User: The target is a ferritin-like diiron domain-containing protein from an Actinomycetota bacterium.

Target sequence: MQTQEIIDLLNKDRANELIAILQYMNHHYRVTGENFTALQDMFKELGIVEMRHAEKLAERISLLGGEPVSRTDALKETTNLTVQDPSQPNQMVEANLDYERMAINDYTDHIKMIGSNDPVTTRILEDILAEEEEHANNLQSWLGTDENAFELRAAG

Starting minibinder: SRLEELRKEAEELFSEYLDLIIDFNKDVDGGDDNGYKFTEEQAKEILKIWSESIFEWKVEKLQ

Backbone model:
């Protein structure tokens, strides 16, 4: 596998991470109601993690001699960024979970494609994948337990 | 100096993220304001969070 092909896969991943940042931050500002403060905080914290993913990818791309993609290319491949009514936080969580599942599939596929051709890049993607799986698990758990579980944890 | 290099890098990242938010606002509504755009205050807060997160990470890498 040629280095430029690896760079192209990483730039697809970076474009998706930039979209994820925008979606999480948009939901952070849109989710309202006194019972959803913990969800607001979770969206912001997940958005911050995606910011770090985007920078990890950019640094690796640059080290490989490529140029990290700008936002313009990311939005050309945009999935639905529709923000639901602020009073319907379950739909926001489901949209974010759909994104995390797509990211898990993409990182899994890219790890398989790159493999031993670039073990350092593979390790970087494995670390990011583990965090995306944790995000998916947290979002899925929220759907199963409601905002009351988050409120109780924030209080205690 | 190292601090001057960090400041220059921060200014470049700040400009890049601002452009990202501006382009998002243009693309999301096709030119119309329908309530899904980031406000100026929200954009400033995002940029602050983004820069602080990245500086913290970059400082850890320099160790």
């Amino acid at each position: 596998m040629q280095t430029q092909e690896i760079i192209d896969l990483l730039n697809k991943d970076r474009a998706n991470e930039l979209i994820a940042i925008l979606q999480y931050m948009n939901h952070h500002y849109r989710v309202t109601g006194e019972n959803f403060t913990a969800l607001q905080d979770m969206f912001k914290e997940l958005g911050i993690v995606e910011m770090r993913h985007a920078e990890k990818l950019a640094e690796r791309i640059s080290l490989l001699g490529g140029e990290p993609v700008s936002r313009t290319d990311a939005l050309k491949e945009t999935t639905n960024l529709t923000v639901q009514d602020p009073s319907q936080p379950n739909q926001m969580v489901e949209a974010n979970l759909d994104y995390e599942r797509m990211a898990i599939n993409d990182y899994t596929d890219h790890i398989k494609m790159i493999g031993s051709n670039d073990p350092v890049t593979t390790r970087i993607l494995e670390d990011i994948l583990a965090e995306e799986e944790e995000h998916a698990n947290n979002l899925q758990s929220w759907l199963g337990t409601d905002e009351n579980a988050f409120e109780l944890r924030a209080a205690g | 100096s190292r601090l001057e290099e960090l400041r220059k890098e921060a200014e470049e990242l700040f400009s890049e993220y601002l452009d990202l938010i501006i382009d998002f606002n243009k693309d999301v509504d096709g030119g119309d304001d329908n309530g899904y755009k980031f406000t100026e205050e929200q954009a400033k807060e995002i940029l602050k969070i983004w820069s602080e997160s990245i500086f913290e990470w970059k400082v850890e890498k320099l160790q």

Reply: Every structure and binding outcome here is a prediction from a modeled interface, not a measurement.

User: Round 1 is Y17K+L20E+Y36N+K37E. Binder Y17 grazes target E55, L20 sits against target L18 and L22, and K37 has no steady partner. Y36 rests on target R30 and V83, its backbone hydrogen-bonded to N26. Does this cost us predicted binding?

Reply: Yes, predicted binding falls, so the starting design remains the current lead. K17 and E20 only skim the target around S70, and N36 bonds through its backbone to target D85 instead. Putting a charge against the target's leucines may hurt, though no edit is isolated.

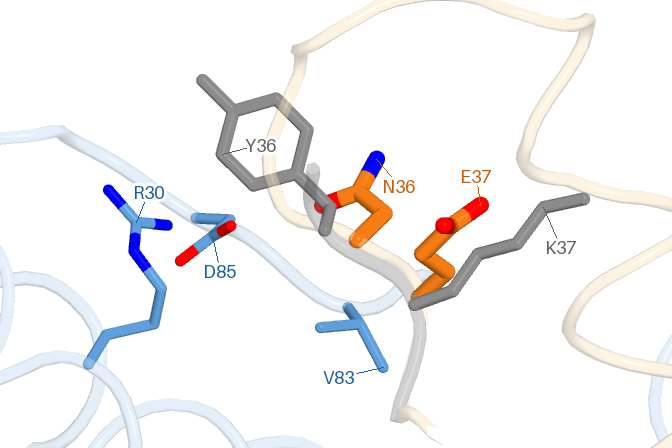
Binder edits Y36N+K37E near target R30, V83 and D85, with old side chains gray, new ones orange and target residues blue. Each close-up shows one of several predicted models, with close polar atoms joined by dashes; a bond that most other predictions lack is treated as absent in the text.

User: Round 2 is L13Y, where the first-helix leucine just brushes target E55. Is predicted binding up, down or flat?

Reply: Flat, and the edit is not kept. Tyrosine brushes E55 just as lightly, suggesting that a ring has little to gain here.

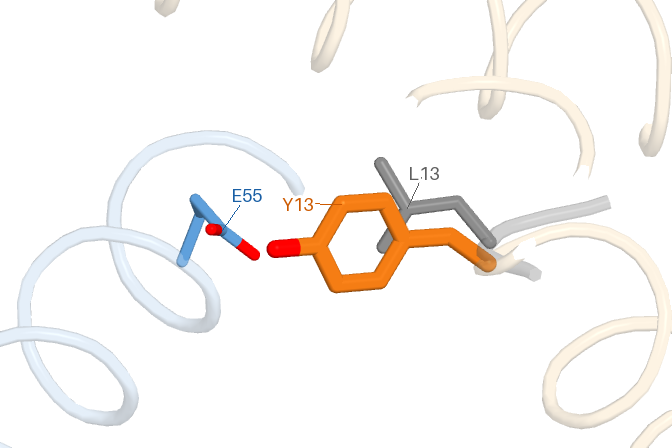
Binder L13Y beside target E55.

User: Round 3 is Q42I+W50M+K58Y, in the second helix. Q42 lies against target Y29, W50 covers target I21 and M51, and K58 forms a salt bridge with target E59. Is this a stronger or weaker candidate?

Reply: Much weaker, the prediction says, so it is dropped. No reliable binding pose emerges, leaving no new contacts to interpret. Losing a large ring, a charge pair and a polar side chain together may be too much.

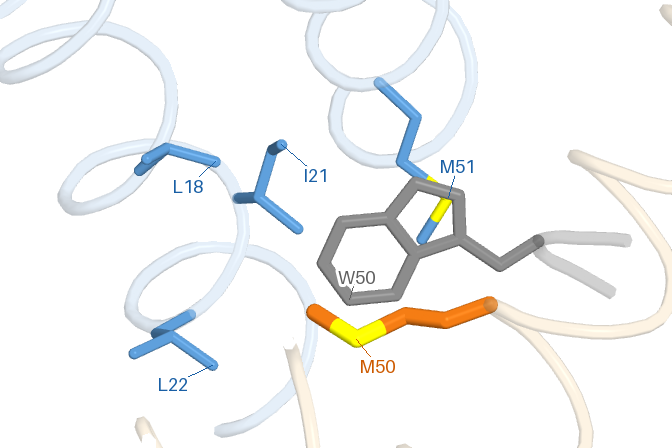
Binder W50M with target L18, I21, L22 and M51.

User: Round 4 is K58L alone, replacing the lysine paired with target E59. Is there a predicted cost?

Reply: Yes, modeled binding weakens, and K58 stays. Leucine finds no steady partner, and a new salt bridge from binder D27 to target K76 does not compensate. The acidic surface around E59 appears to favor a positive charge.

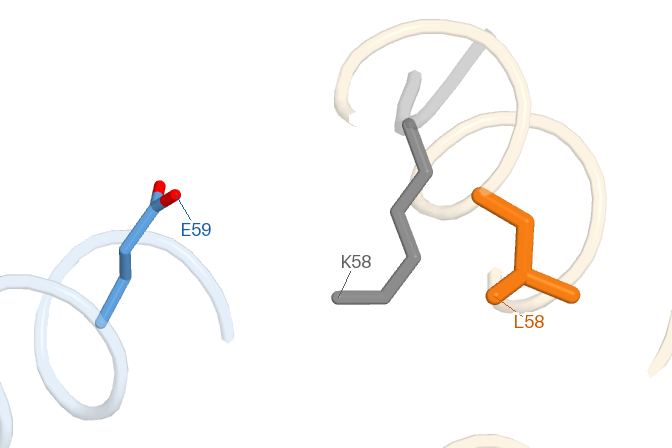
Binder K58L near target E59.

User: Round 5 is W57N. The tryptophan lies across target E55, K56 and E59. Up, down or flat?

Reply: Flat in the prediction, so the current lead stands. Asparagine makes only glancing contact with target E55 and E59. A large ring on this charged surface seems to contribute little despite its reach.

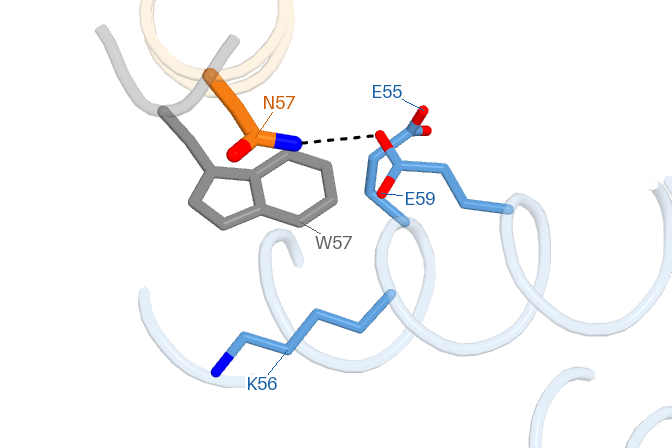
Binder W57N with target E55, K56 and E59.

User: Round 6 is Y17M, replacing the tyrosine that grazes target E55. Stronger or weaker?

Reply: Stronger, it seems from the prediction, and it becomes the current lead. M17 settles against target I21, while binder E45 gains a salt bridge to target K44. Flexible, nonpolar methionine probably suits this hydrophobic spot better than tyrosine or the lysine of round 1.

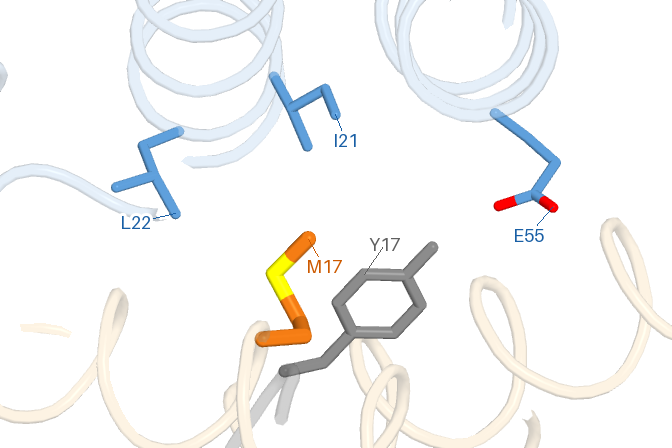
Binder Y17M with target I21, L22 and E55.

User: Round 7 is F38L+I46V+I54W+K61E. Loop residue F38 nestles among target L22, M25, N26 and Y29, and I46 meets M25 and Y29. I54 touches target E55, and K61 pairs with target E59. Do we lose any binding?

Reply: Yes, it is predicted to drop, and the edits are discarded. V46 and W54 keep the same partners, but L38 only brushes target N26 and Y29, and E61 puts a negative charge beside E59. Both the looser fit and the repulsion could contribute.

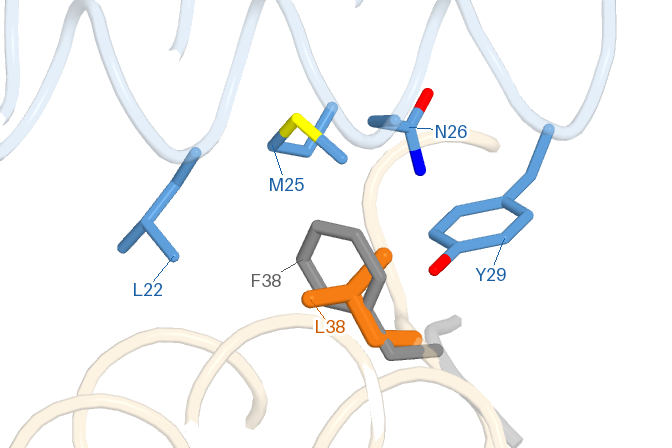
Binder F38L among target L22, M25, N26 and Y29.

User: Round 8 is F24L+Y36F+I49P+W57R. F24 contacts target L22 and N26, while Y36 meets N26, R30 and V83. I49 rests on target I48 and M51, and W57 spans E55, K56 and E59. Which way does the prediction move?

Reply: Down, so the current lead is unchanged. The binder shifts: L24 meets target L22, T72 and L75, and F36 lies on N26, Y29 and R30 without the backbone bond. P49 retains only target I48, and R57 approaches the similarly charged target R52. Proline disrupts helices, making it a plausible but unproven cause.

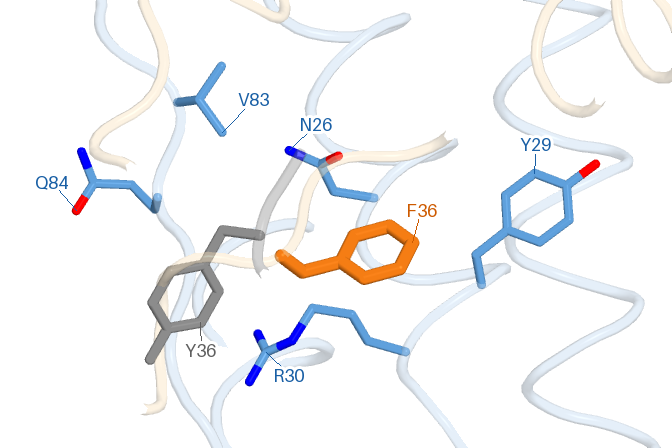
Binder Y36F with target N26, Y29, R30, V83 and Q84.

User: Round 9 is L3I+L18K+I21V+W50Y. Binder L3 and L18 have no steady target contact, binder I21 skims target L22, and W50 covers target I21, M51 and A54. Is the candidate stronger or weaker?

Reply: Stronger by prediction, and all four edits enter the current lead. Binder I3 and K18 stay off the target, V21 still skims L22, and Y50 keeps only M51. Elsewhere, binder I54 gains target M51 and R52, and binder D23 pairs with target R71. A smaller ring may let the helix seat better, but the credit cannot be assigned.

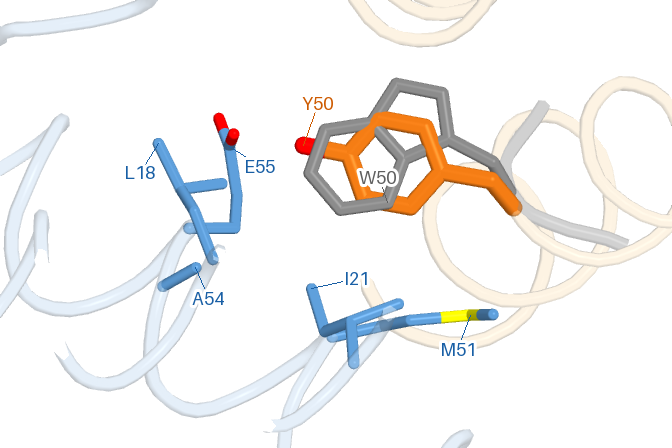
Binder W50Y with target L18, I21, M51, A54 and E55.

User: Round 10 is E45Q+I54V+K58M. E45 leans on and hydrogen-bonds to target Y29, I54 contacts target M51, R52 and E55, and K58 pairs with both E55 and E59. Does binding pay a price?

Reply: Yes, computed binding declines, and nothing carries forward. Q45 preserves the Y29 contacts, but V54 hardly reaches target E55 and M58 has no steady partner. The lost charge echoes round 4, and the shorter valine may add to the damage.

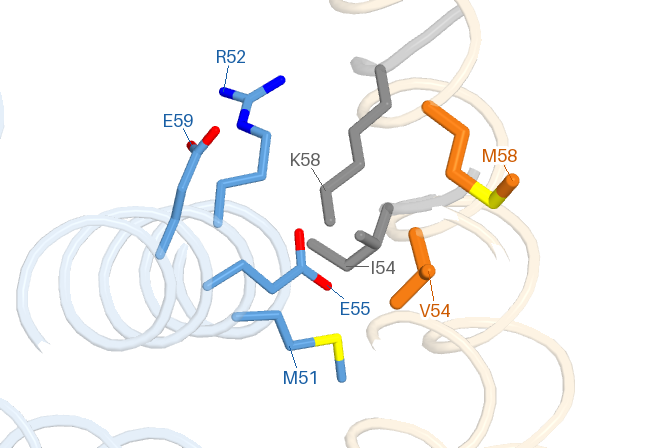
Binder I54V+K58M with target M51, R52, E55 and E59.

User: Round 11 is D19Y+Q42F+E45I+Y50A. D19 touches target R71, Q42 and E45 both lie on target Y29, with E45 hydrogen-bonded to it, and Y50 rests on target M51. Up, down or flat?

Reply: Sharply down in the prediction, so the variant is set aside. It has no trustworthy pose. As in round 3, position 42 turns hydrophobic while position 50 loses its ring, so either may matter, as may removing the hydrogen-bonding group at 45.

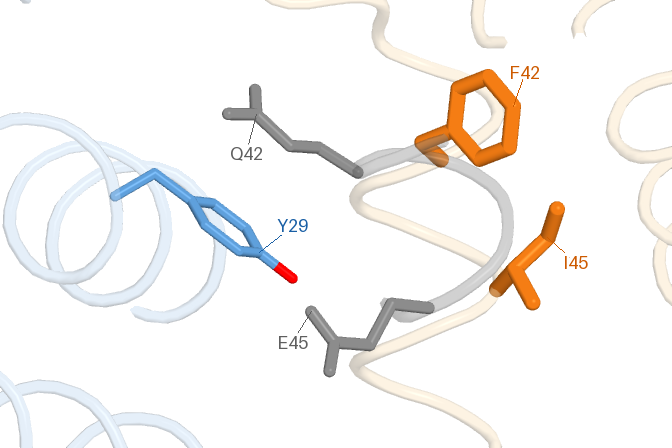
Binder Q42F+E45I near target Y29, with the variant laid onto the earlier design's pose.

User: Round 12 is M17F+F24E+E45D. M17 sits against target I21, F24 against target L22 and L81, and E45 touches and bonds to target Y29. Would this be stronger or weaker?

Reply: Far weaker, as modeled, and it is not kept. F17 spreads over target L18, I21 and L22, and D45 keeps the hydrogen bond, but E24 loses steady contact. Swapping a hydrophobic anchor for a charge is a likely cause, although the rigid ring at 17 could also disturb the fit.

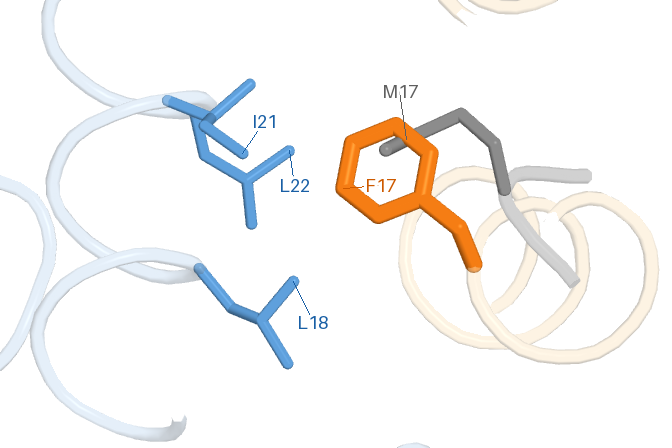
Binder M17F with target L18, I21 and L22.

User: Round 13 is D19E+D32E+Y36A. D19 touches target R71, and D32 has no steady partner. Y36 lies on target R30 and V83, with its backbone bonded to N26. Does this cost us anything?

Reply: No, it gains predicted binding and becomes the current lead. E19 forms a salt bridge with target R71, while E32 stays free. A36 keeps the N26 bond and the R30 contact. Since the asparagine and phenylalanine variants both lost that bond, backbone placement may matter more here than a ring.

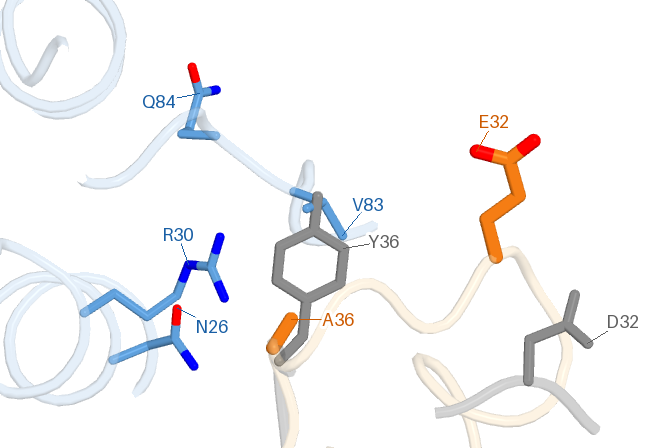
Binder Y36A+D32E with target N26, R30, V83 and Q84.

User: Round 14 is E32W+N34R+F38Y+S53Y. E32 has no steady partner, N34 touches target V83, F38 sits among target L22, M25, N26 and Y29, and S53 grazes target I48 and M51. Is binding up, down or flat?

Reply: Steeply down by prediction, so the current lead holds. W32 reaches target I19, L22 and K76, and R34 skims D85. Y38 adds a hydrogen bond to the target L22 backbone, and Y53 meets I48 and bonds to R52. However, the pose moves, breaking the bonds from binder D23 to target R71 and binder A36 to target N26. The added bulk may push the binder out of place.

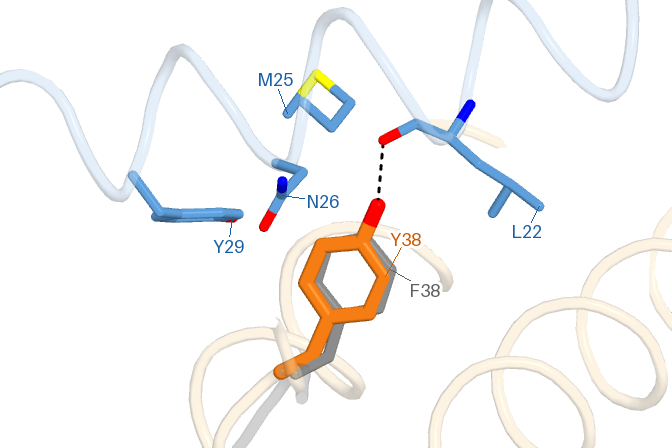
Binder F38Y among target L22, M25, N26 and Y29.

User: Round 15 is E19A, replacing the glutamate paired with target R71. Stronger or weaker?

Reply: Neither; it is predicted to be about equivalent, and E19 stays. Alanine makes no steady contact, so that salt bridge seems dispensable and probably does not explain the gain in round 13.

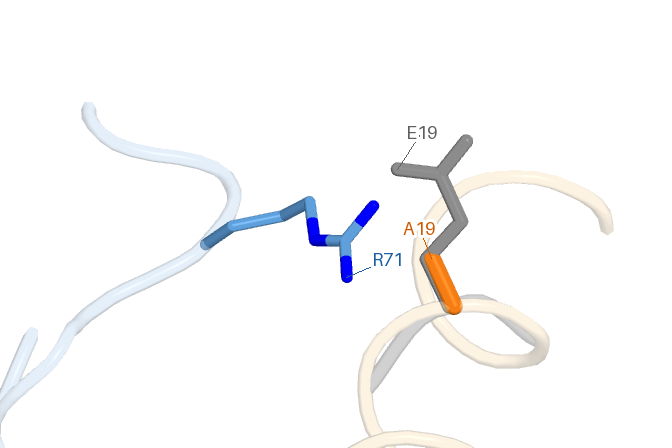
Binder E19A near target R71.

User: Round 16 is K8E+D33A+L47A+I49M. Binder K8, D33 and L47 have no steady target contact, while I49 rests on target I48 and M51. Is any binding lost?

Reply: No, predicted binding improves, and this becomes the current lead. E8, A33 and A47 stay off the target, while M49 keeps I48 and M51 and extends to target M25 and K44. Methionine's longer reach is a plausible reason, though the other edits could act indirectly.

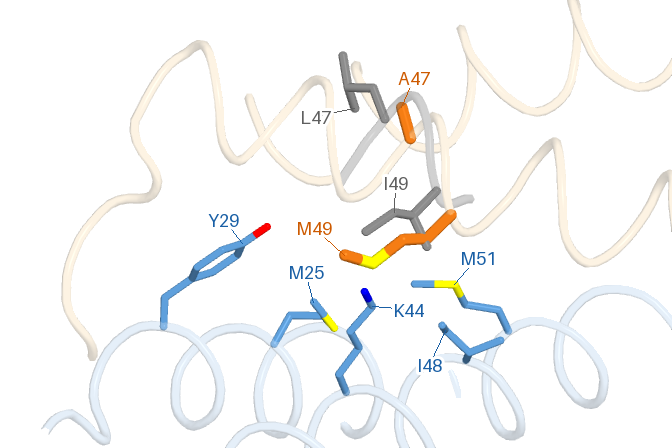
Binder I49M+L47A with target M25, Y29, K44, I48 and M51.

User: Which design is best overall?

Reply: The round 16 design, which carries the edits from rounds 6, 9, 13 and 16. Its modeled interface is confident, and its predicted binding is far better than the start's.

Final sequence: SRIEELREEAEELFSEMKELVIDFNKDVDGGEANGAKFTEEQAKEIAKMYSESIFEWKVEKLQ

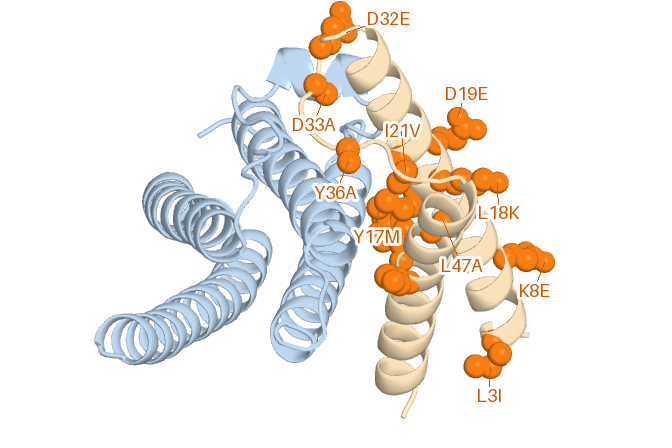
The whole final complex, with the target pale blue, the binder pale orange and side chains that differ from the start as orange spheres.

User: What does this target want from a binder?

Reply: The predictions favor nonpolar cover for target L18, I21, L22, M25, Y29, I48 and M51. The binder supplies it with flexible methionines at 17 and 49, aliphatic L20 and I46, and aromatic F24, F38 and Y50, with I54 alongside.

Around that core, they favor a positive charge at binder 58 facing target E59, polar Q42 and E45 at target Y29, and a loop that keeps the backbone bond from binder 36 to target N26, for which alanine suffices. Binder D23 pairs with target R71, while the tryptophan at 57 and the charge at 19 look optional.

They disfavor acids at binder 20, 24 or 61, proline in the second helix, losing the ring at 50, and added bulk that shifts the pose. These warnings come from combined edits, so the firmest single-residue preferences are methionine over tyrosine at 17 and lysine over leucine at 58.